Engineer: The target is a BolA family transcriptional regulator from Apansporoblastina.

Target sequence: MSLNLQKEISEAIKNYFGFCTLKVENLSYLHVGHKSMKDVNSLETHFKIKIKSKKFNGQSEVERHRMIYKIIDFAFKKGLHAIEMDCESDLE

Starting minibinder: QSAREFLDEVFDDLEAYVPPEQRGAYDALRDRRRREGVRSIAAIEELHAELEAIFGDRFVSRLRAVVRELKARLAAEARQ

Computed backbone of the complex, before any changes:
């Protein structure tokens, strides 16, 4: 199987954050019936990320999201359409 | 950082993702918000809806975080 975008996203995040708590969930099956959506990489288009890391300490929610989006920008070119994220510091 | 500067950074971050068919709407929105800012809860909610119309479901969590930050900044400015 060549459906490896979830793995690439997970690896990119782990490479930047190092030790962290990371869950990546493929939610693409919830969006297959979307009337406006055409299949381009329909099996890996929507993900949810939950990440906890001390690298988020002192950063606002917007700053945390910006950090993740920069790390995974490559994925939008490979079929990623949307990502939901919950970015927690280890002090929260 | 002012709310105006924060909002300008938000638009900078989103610029690369503007769908071609939404370029006109996006540019008009950015220009209007640069002139007017967002000075009420109603204006912030309108901005949220306008950005969702441009980007669809692509940035749900990101736009939600932007809205929260704008509301927090508005509340902080009202106390000064």
């Amino acid at each position: 199987m060549s459906l490896n975008l979830q793995k690439e996203i997970s690896e990119a995040i782990k490479n930047y954050f190092g030790f962290c708590t990371l869950k990546v969930e493929n939610l693409s099956y919830l969006h297959v019936g979307h009337k406006s959506m055409k299949d381009v990489n329909s099996l890996e288009t929507h993900f949810k990320i939950k990440i906890k890391s001390k690298k988020f300490n002192g950063q606002s929610e917007v700053e945390r999201h910006r950090m993740i989006y920069k790390i995974i920008d490559f994925a939008f070119k490979k079929g990623l359409h949307a990502i939901e994220m919950d970015c927690e510091s280890d002090l929260e | 950082q002012s709310a105006r500067e924060f909002l300008d950074e938000v638009f900078d971050d989103l610029e690369a993702y503007v769908p071609p068919e939404q370029r006109g709407a996006y540019d008009a929105l950015r220009d209007r918000r640069r002139r007017e800012g967002v000075r009420s809860i109603a204006a912030i909610e309108e901005l949220h809806a306008e950005l969702e119309a441009i980007f669809g479901d692509r940035f749900v969590s990101r736009l939600r975080a932007v809205v929260r930050e704008l509301k927090a900044r508005l509340a902080a400015e009202a106390r000064q």

Analyst: Every structure and binding outcome here is computed rather than measured.

Engineer: Y17, in the binder's first helix, hydrogen-bonds to target D73. What's the predicted effect of Y17H on binding?

Analyst: Negative. The variant has no reliable placement on the target, so its contacts are unknown. The shorter histidine may fail to reach D73.

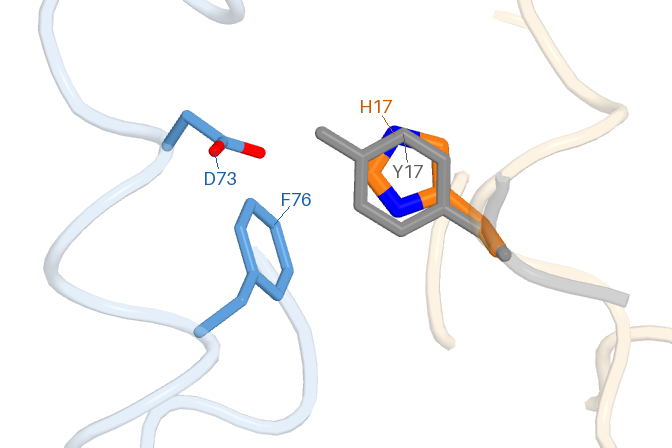
Y17H near target D73 and F76, with the old side chain gray, the new one orange and target residues blue. Each close-up shows one of several predicted models, with close polar atoms joined by dashes; only those that persist from model to model count as bonds in the text.

Engineer: Binder R39 sits in a loop without steady target contact. Briefly, R39K and binding?

Analyst: It's predicted to impair it. No dependable bound arrangement emerges, although the charge is preserved. The contacts don't explain this.

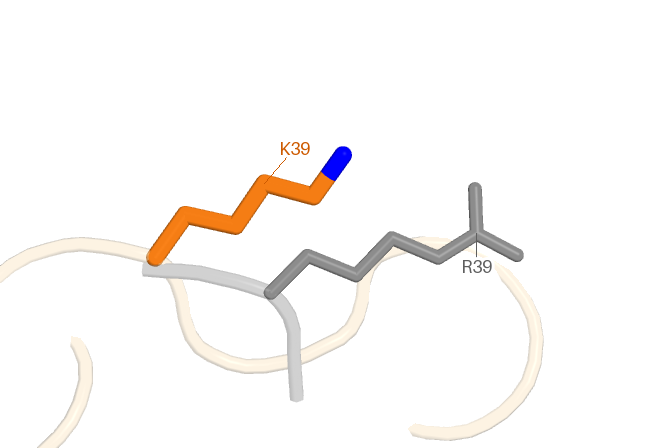
R39K, with no target residue close enough to draw.

Engineer: In binder helix 4, R62 rests against target Y69 near the like-charged target R66, while V66 and E69 only graze target V62. Does R62S+V66F+E69N give better affinity than the working design has?

Analyst: No, far poorer predicted affinity, with uncertain docking. Serine may give up the Y69 packing, or phenylalanine may crowd target V62, but the three effects can't be separated.

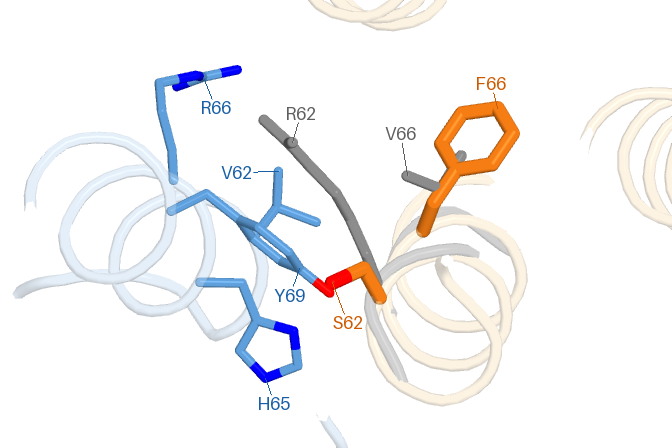
R62S and V66F laid onto the earlier design's pose, beside target V62, H65, R66 and Y69.

Engineer: Binder loop residue R58 lies against target F76 and hydrogen-bonds to the backbone of target H81. Explain what R58W does to binding.

Analyst: It greatly impairs modelled binding, leaving no convincing complex. A rigid tryptophan probably can't reproduce the way arginine lies along F76 while reaching the backbone with its polar tip.

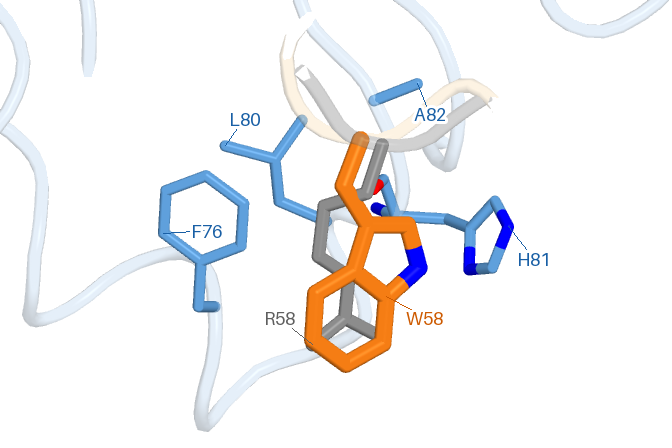
R58W beside target F76, L80, H81 and A82.

Engineer: Binder D13 packs and forms a salt bridge with target R66, binder R62 touches target Y69, and binder R68 pairs with target E61. What's the effect of D13T+R62K+R68Y?

Analyst: Strongly negative in the prediction, and the new contacts can't be read reliably. Removing charged partners for target R66 and E61 is a plausible cause, though no change is tested alone.

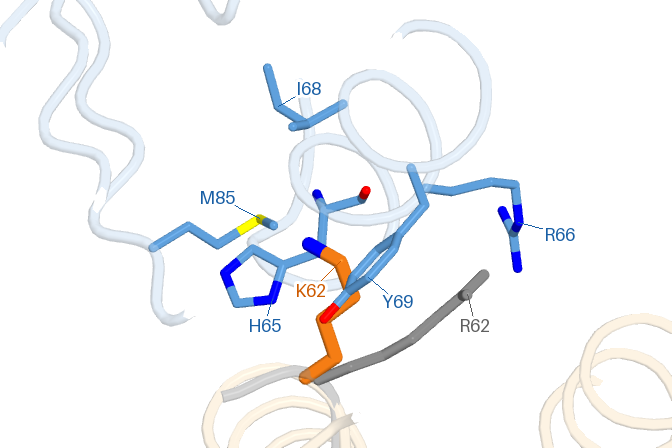
R62K laid onto the earlier design's pose, near target H65, R66, I68, Y69 and M85.

Engineer: R34, in binder helix 2, has no consistent target contact. R34L and binding?

Analyst: Essentially no predicted effect. Leucine makes no consistent contact either, which may be why losing the charge matters little. The starting sequence remains the working design.

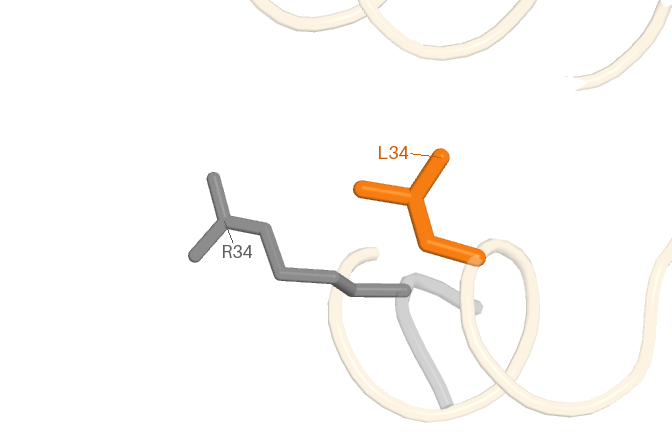
R34L, with no target residue near enough to show.

Engineer: E9, in binder helix 1, forms a salt bridge with target R66. Does E9D give better affinity?

Analyst: No, poorer computed affinity, and the binder's position becomes uncertain. Aspartate keeps the charge but is one carbon shorter, suggesting that reach matters for this bridge.

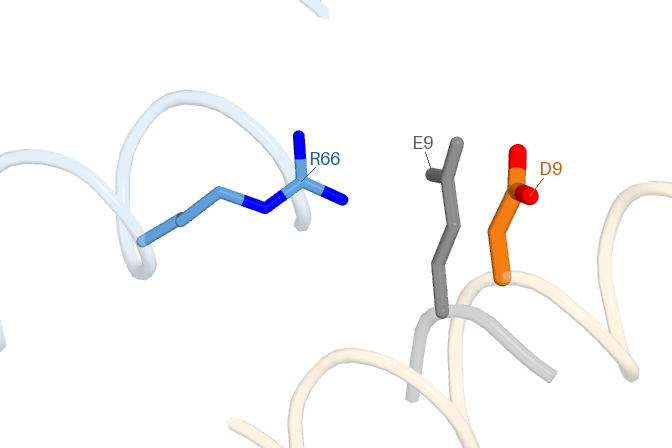
E9D beside target R66.

Engineer: Back at binder R58, which contacts target F76 and the H81 backbone, explain what R58E does.

Analyst: It severely impairs predicted binding, with no trustworthy docking. Glutamate reverses the charge and can't donate a hydrogen bond to a backbone carbonyl. Together with tryptophan, it suggests this site needs arginine's long reach and donor groups.

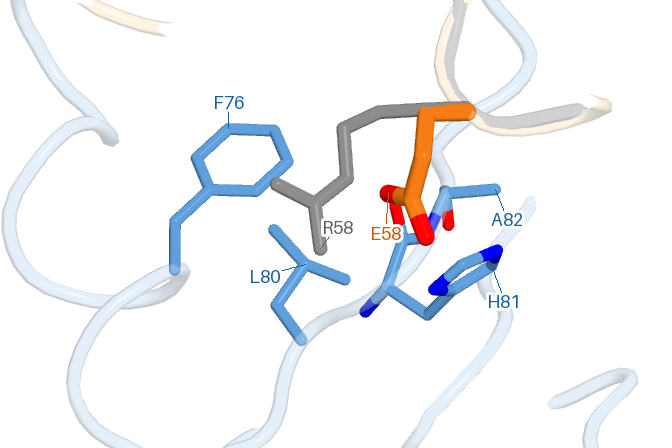
R58E laid onto the earlier design's pose, near target F76, L80, H81 and A82.

Engineer: D8, in binder helix 1, makes no lasting target contact. What's the effect of D8P?

Analyst: Positive, as modelled, so it enters the working design. P8 makes no lasting contact either, but binder E69 now packs against target V62. Proline usually disturbs a helix and might shift this one usefully, though the contacts don't establish that.

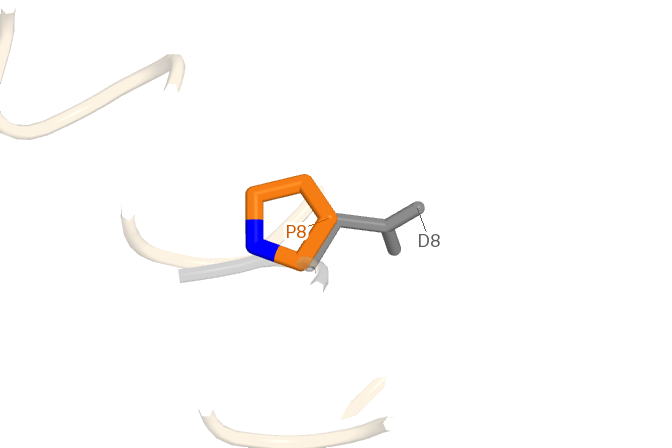
D8P, with no target residue within drawing distance.

Engineer: Binder R62 still lies against target Y69, close to the positive target R66. Briefly, R62F and binding?

Analyst: It's predicted to improve it greatly, and it's carried forward. F62 packs against target V62, H65 and Y69, and its backbone hydrogen-bonds to H65. Binder S61 also gains packing and a hydrogen bond with H65, while binder E69 loses its packing against V62. The ring probably fills a largely nonpolar patch while removing the repulsion from R66. Serine and lysine, tried earlier alongside other changes, offer no such ring.

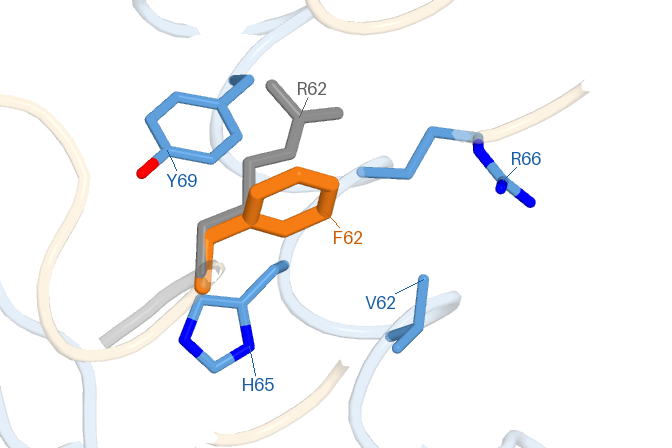
R62F among target V62, H65, R66 and Y69.

Engineer: F6, in binder helix 1, leans on target V62. Does F6V give better affinity than the working design has?

Analyst: No, about equal predicted affinity, so F6 stays. V6 has no steady target contact, but binder V66 now packs against target V62, which may compensate.

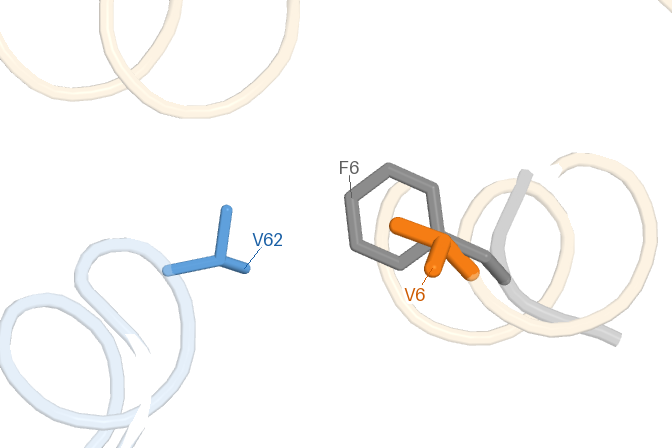
F6V beside target V62.

Engineer: A65, in binder helix 4, sits against target E61 and V62. Explain what A65I does to binding.

Analyst: It sharply impairs computed binding. I65 touches target E61 and H65, but binder S61 stops packing against H65, and binder F62 loses both its V62 contact and its backbone hydrogen bond to H65. The larger, branched side chain seems to wedge its neighbours away from the target.

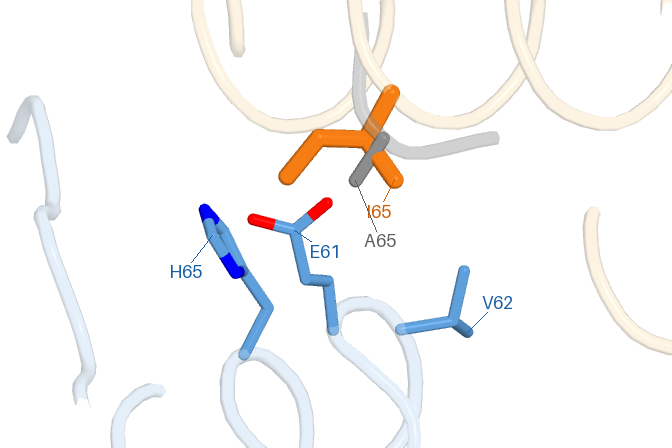
A65I beside target E61, V62 and H65.

Engineer: Binder S61 packs against target H65 and E84, and hydrogen-bonds to H65 and the target's M85 backbone. Binder I41, in helix 3, and R64, in helix 4, lack steady target contacts. What's the effect of I41P+S61T+R64E?

Analyst: Positive in the prediction, and all three join the working design. T61 keeps the hydrogen bonds and the E84 contact, though not the packing against H65. Neither P41 nor E64 steadily touches the target. Threonine preserves the hydroxyl, but the contacts don't explain the gain, and no single change can take the credit.

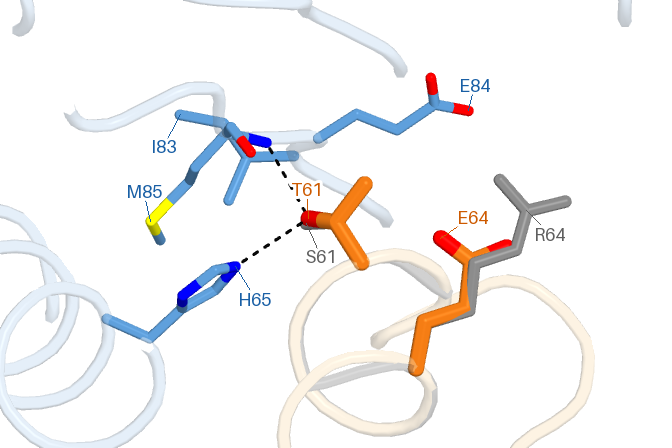
S61T and R64E with target H65, I83, E84 and M85.

Engineer: Binder T61 now holds those hydrogen bonds to target H65 and M85. T61L and binding?

Analyst: It's expected to impair it badly. L61 still touches target E84, but those bonds disappear, as does the one from binder F62's backbone to H65. Serine and threonine both support this network, so a small hydroxyl-bearing side chain appears important.

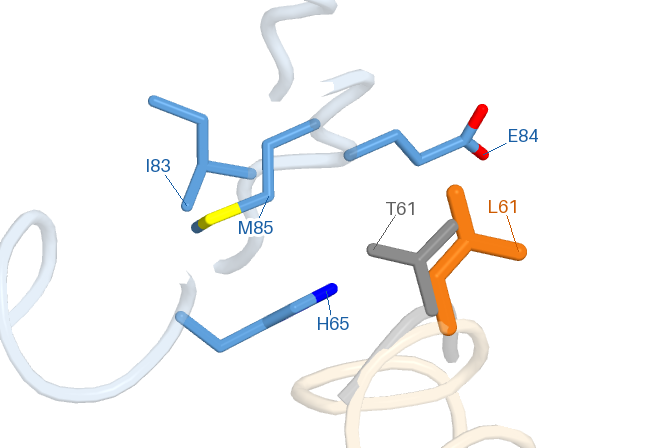
T61L beside target H65, I83, E84 and M85.

Engineer: Binder D13 forms its salt bridge with target R66, binder loop residue F59 touches target Y69, and binder F62 contacts target V62, H65 and Y69. Does D13N+F59V+F62Y give better affinity?

Analyst: No, far poorer modelled affinity. N13 still packs against R66, but a hydrogen bond replaces the salt bridge, and binder E9 loses its bridge too. V59 still touches Y69, while Y62 keeps the ring contacts without the backbone bond to H65. Binder Y17 gains packing against Y69, and binder R58 gains a backbone-to-backbone hydrogen bond with target I83. The losses apparently outweigh these gains, but the blame can't be assigned to one change.

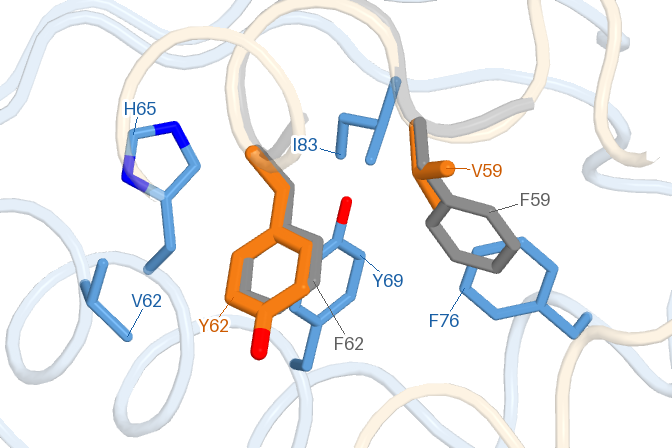
F62Y and F59V with target V62, H65, Y69, F76 and I83.

Engineer: E69, in binder helix 4, just brushes target S60 and V62. Explain what E69Y does to binding.

Analyst: It strongly impairs predicted binding, and no reliable complex emerges. A bulky ring may not fit at this edge, or the lost charge may matter, but such light contacts leave the cause open.

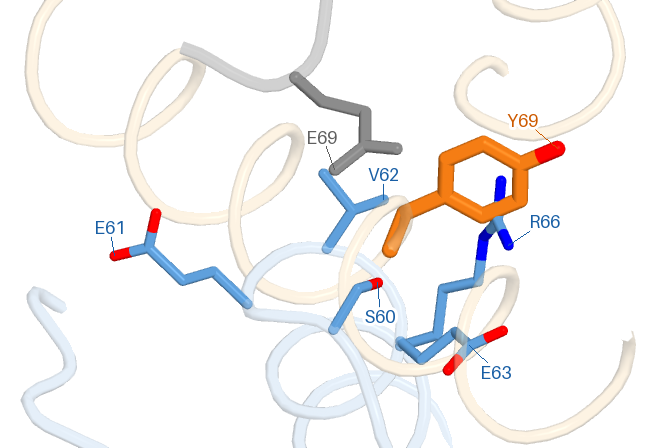
E69Y laid onto the earlier design's pose, near target S60, E61, V62, E63 and R66.

Engineer: Which design comes out best overall?

Analyst: The one carrying D8P+I41P+S61T+R62F+R64E. It is predicted to bind far better than the start, with a confidently modelled interface.

Final sequence: QSAREFLPEVFDDLEAYVPPEQRGAYDALRDRRRREGVRSPAAIEELHAELEAIFGDRFVTFLEAVVRELKARLAAEARQ

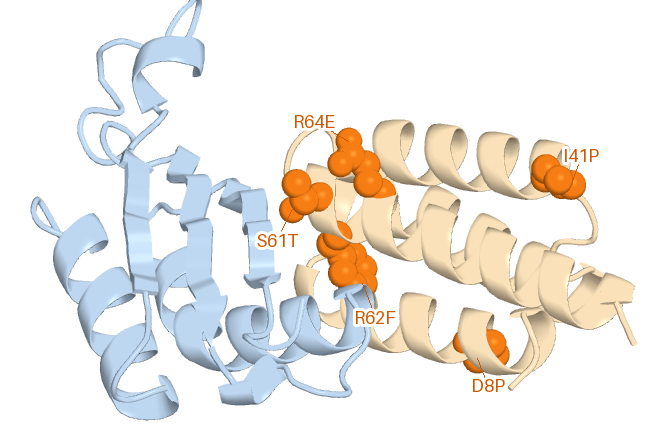
The whole final complex, with the target pale blue, the binder pale orange and side chains that differ from the start as orange spheres.

Engineer: What does this target want from a binder?

Analyst: The predictions favor phenylalanine at binder position 62, against target V62, H65 and Y69, the clearest gain from a single change. Beside it, they favor serine or threonine at 61, for hydrogen bonds to target H65 and the M85 backbone, and a small alanine at 65.

Around that centre, they favor acidic binder residues facing target R66: glutamate at 9 and probably aspartate at 13, which changes only in combinations. Binder Y17 suits target D73, and binder R58 suits the backbone of target H81. The final model also pairs binder D57 with target H46 and H81, binder F59 with target Y69, and binder R68 with target E61, though no variant isolates their contributions. Binder position 6 accepts valine as well as phenylalanine.

The predictions disfavor arginine at binder position 62, bulk at 65, leucine at 61, tyrosine at 69, shorter side chains at 9 and 17, and tryptophan or glutamate at 58. Positions without steady target contact also deserve care, since D8P helps predicted binding while the conservative R39K harms it.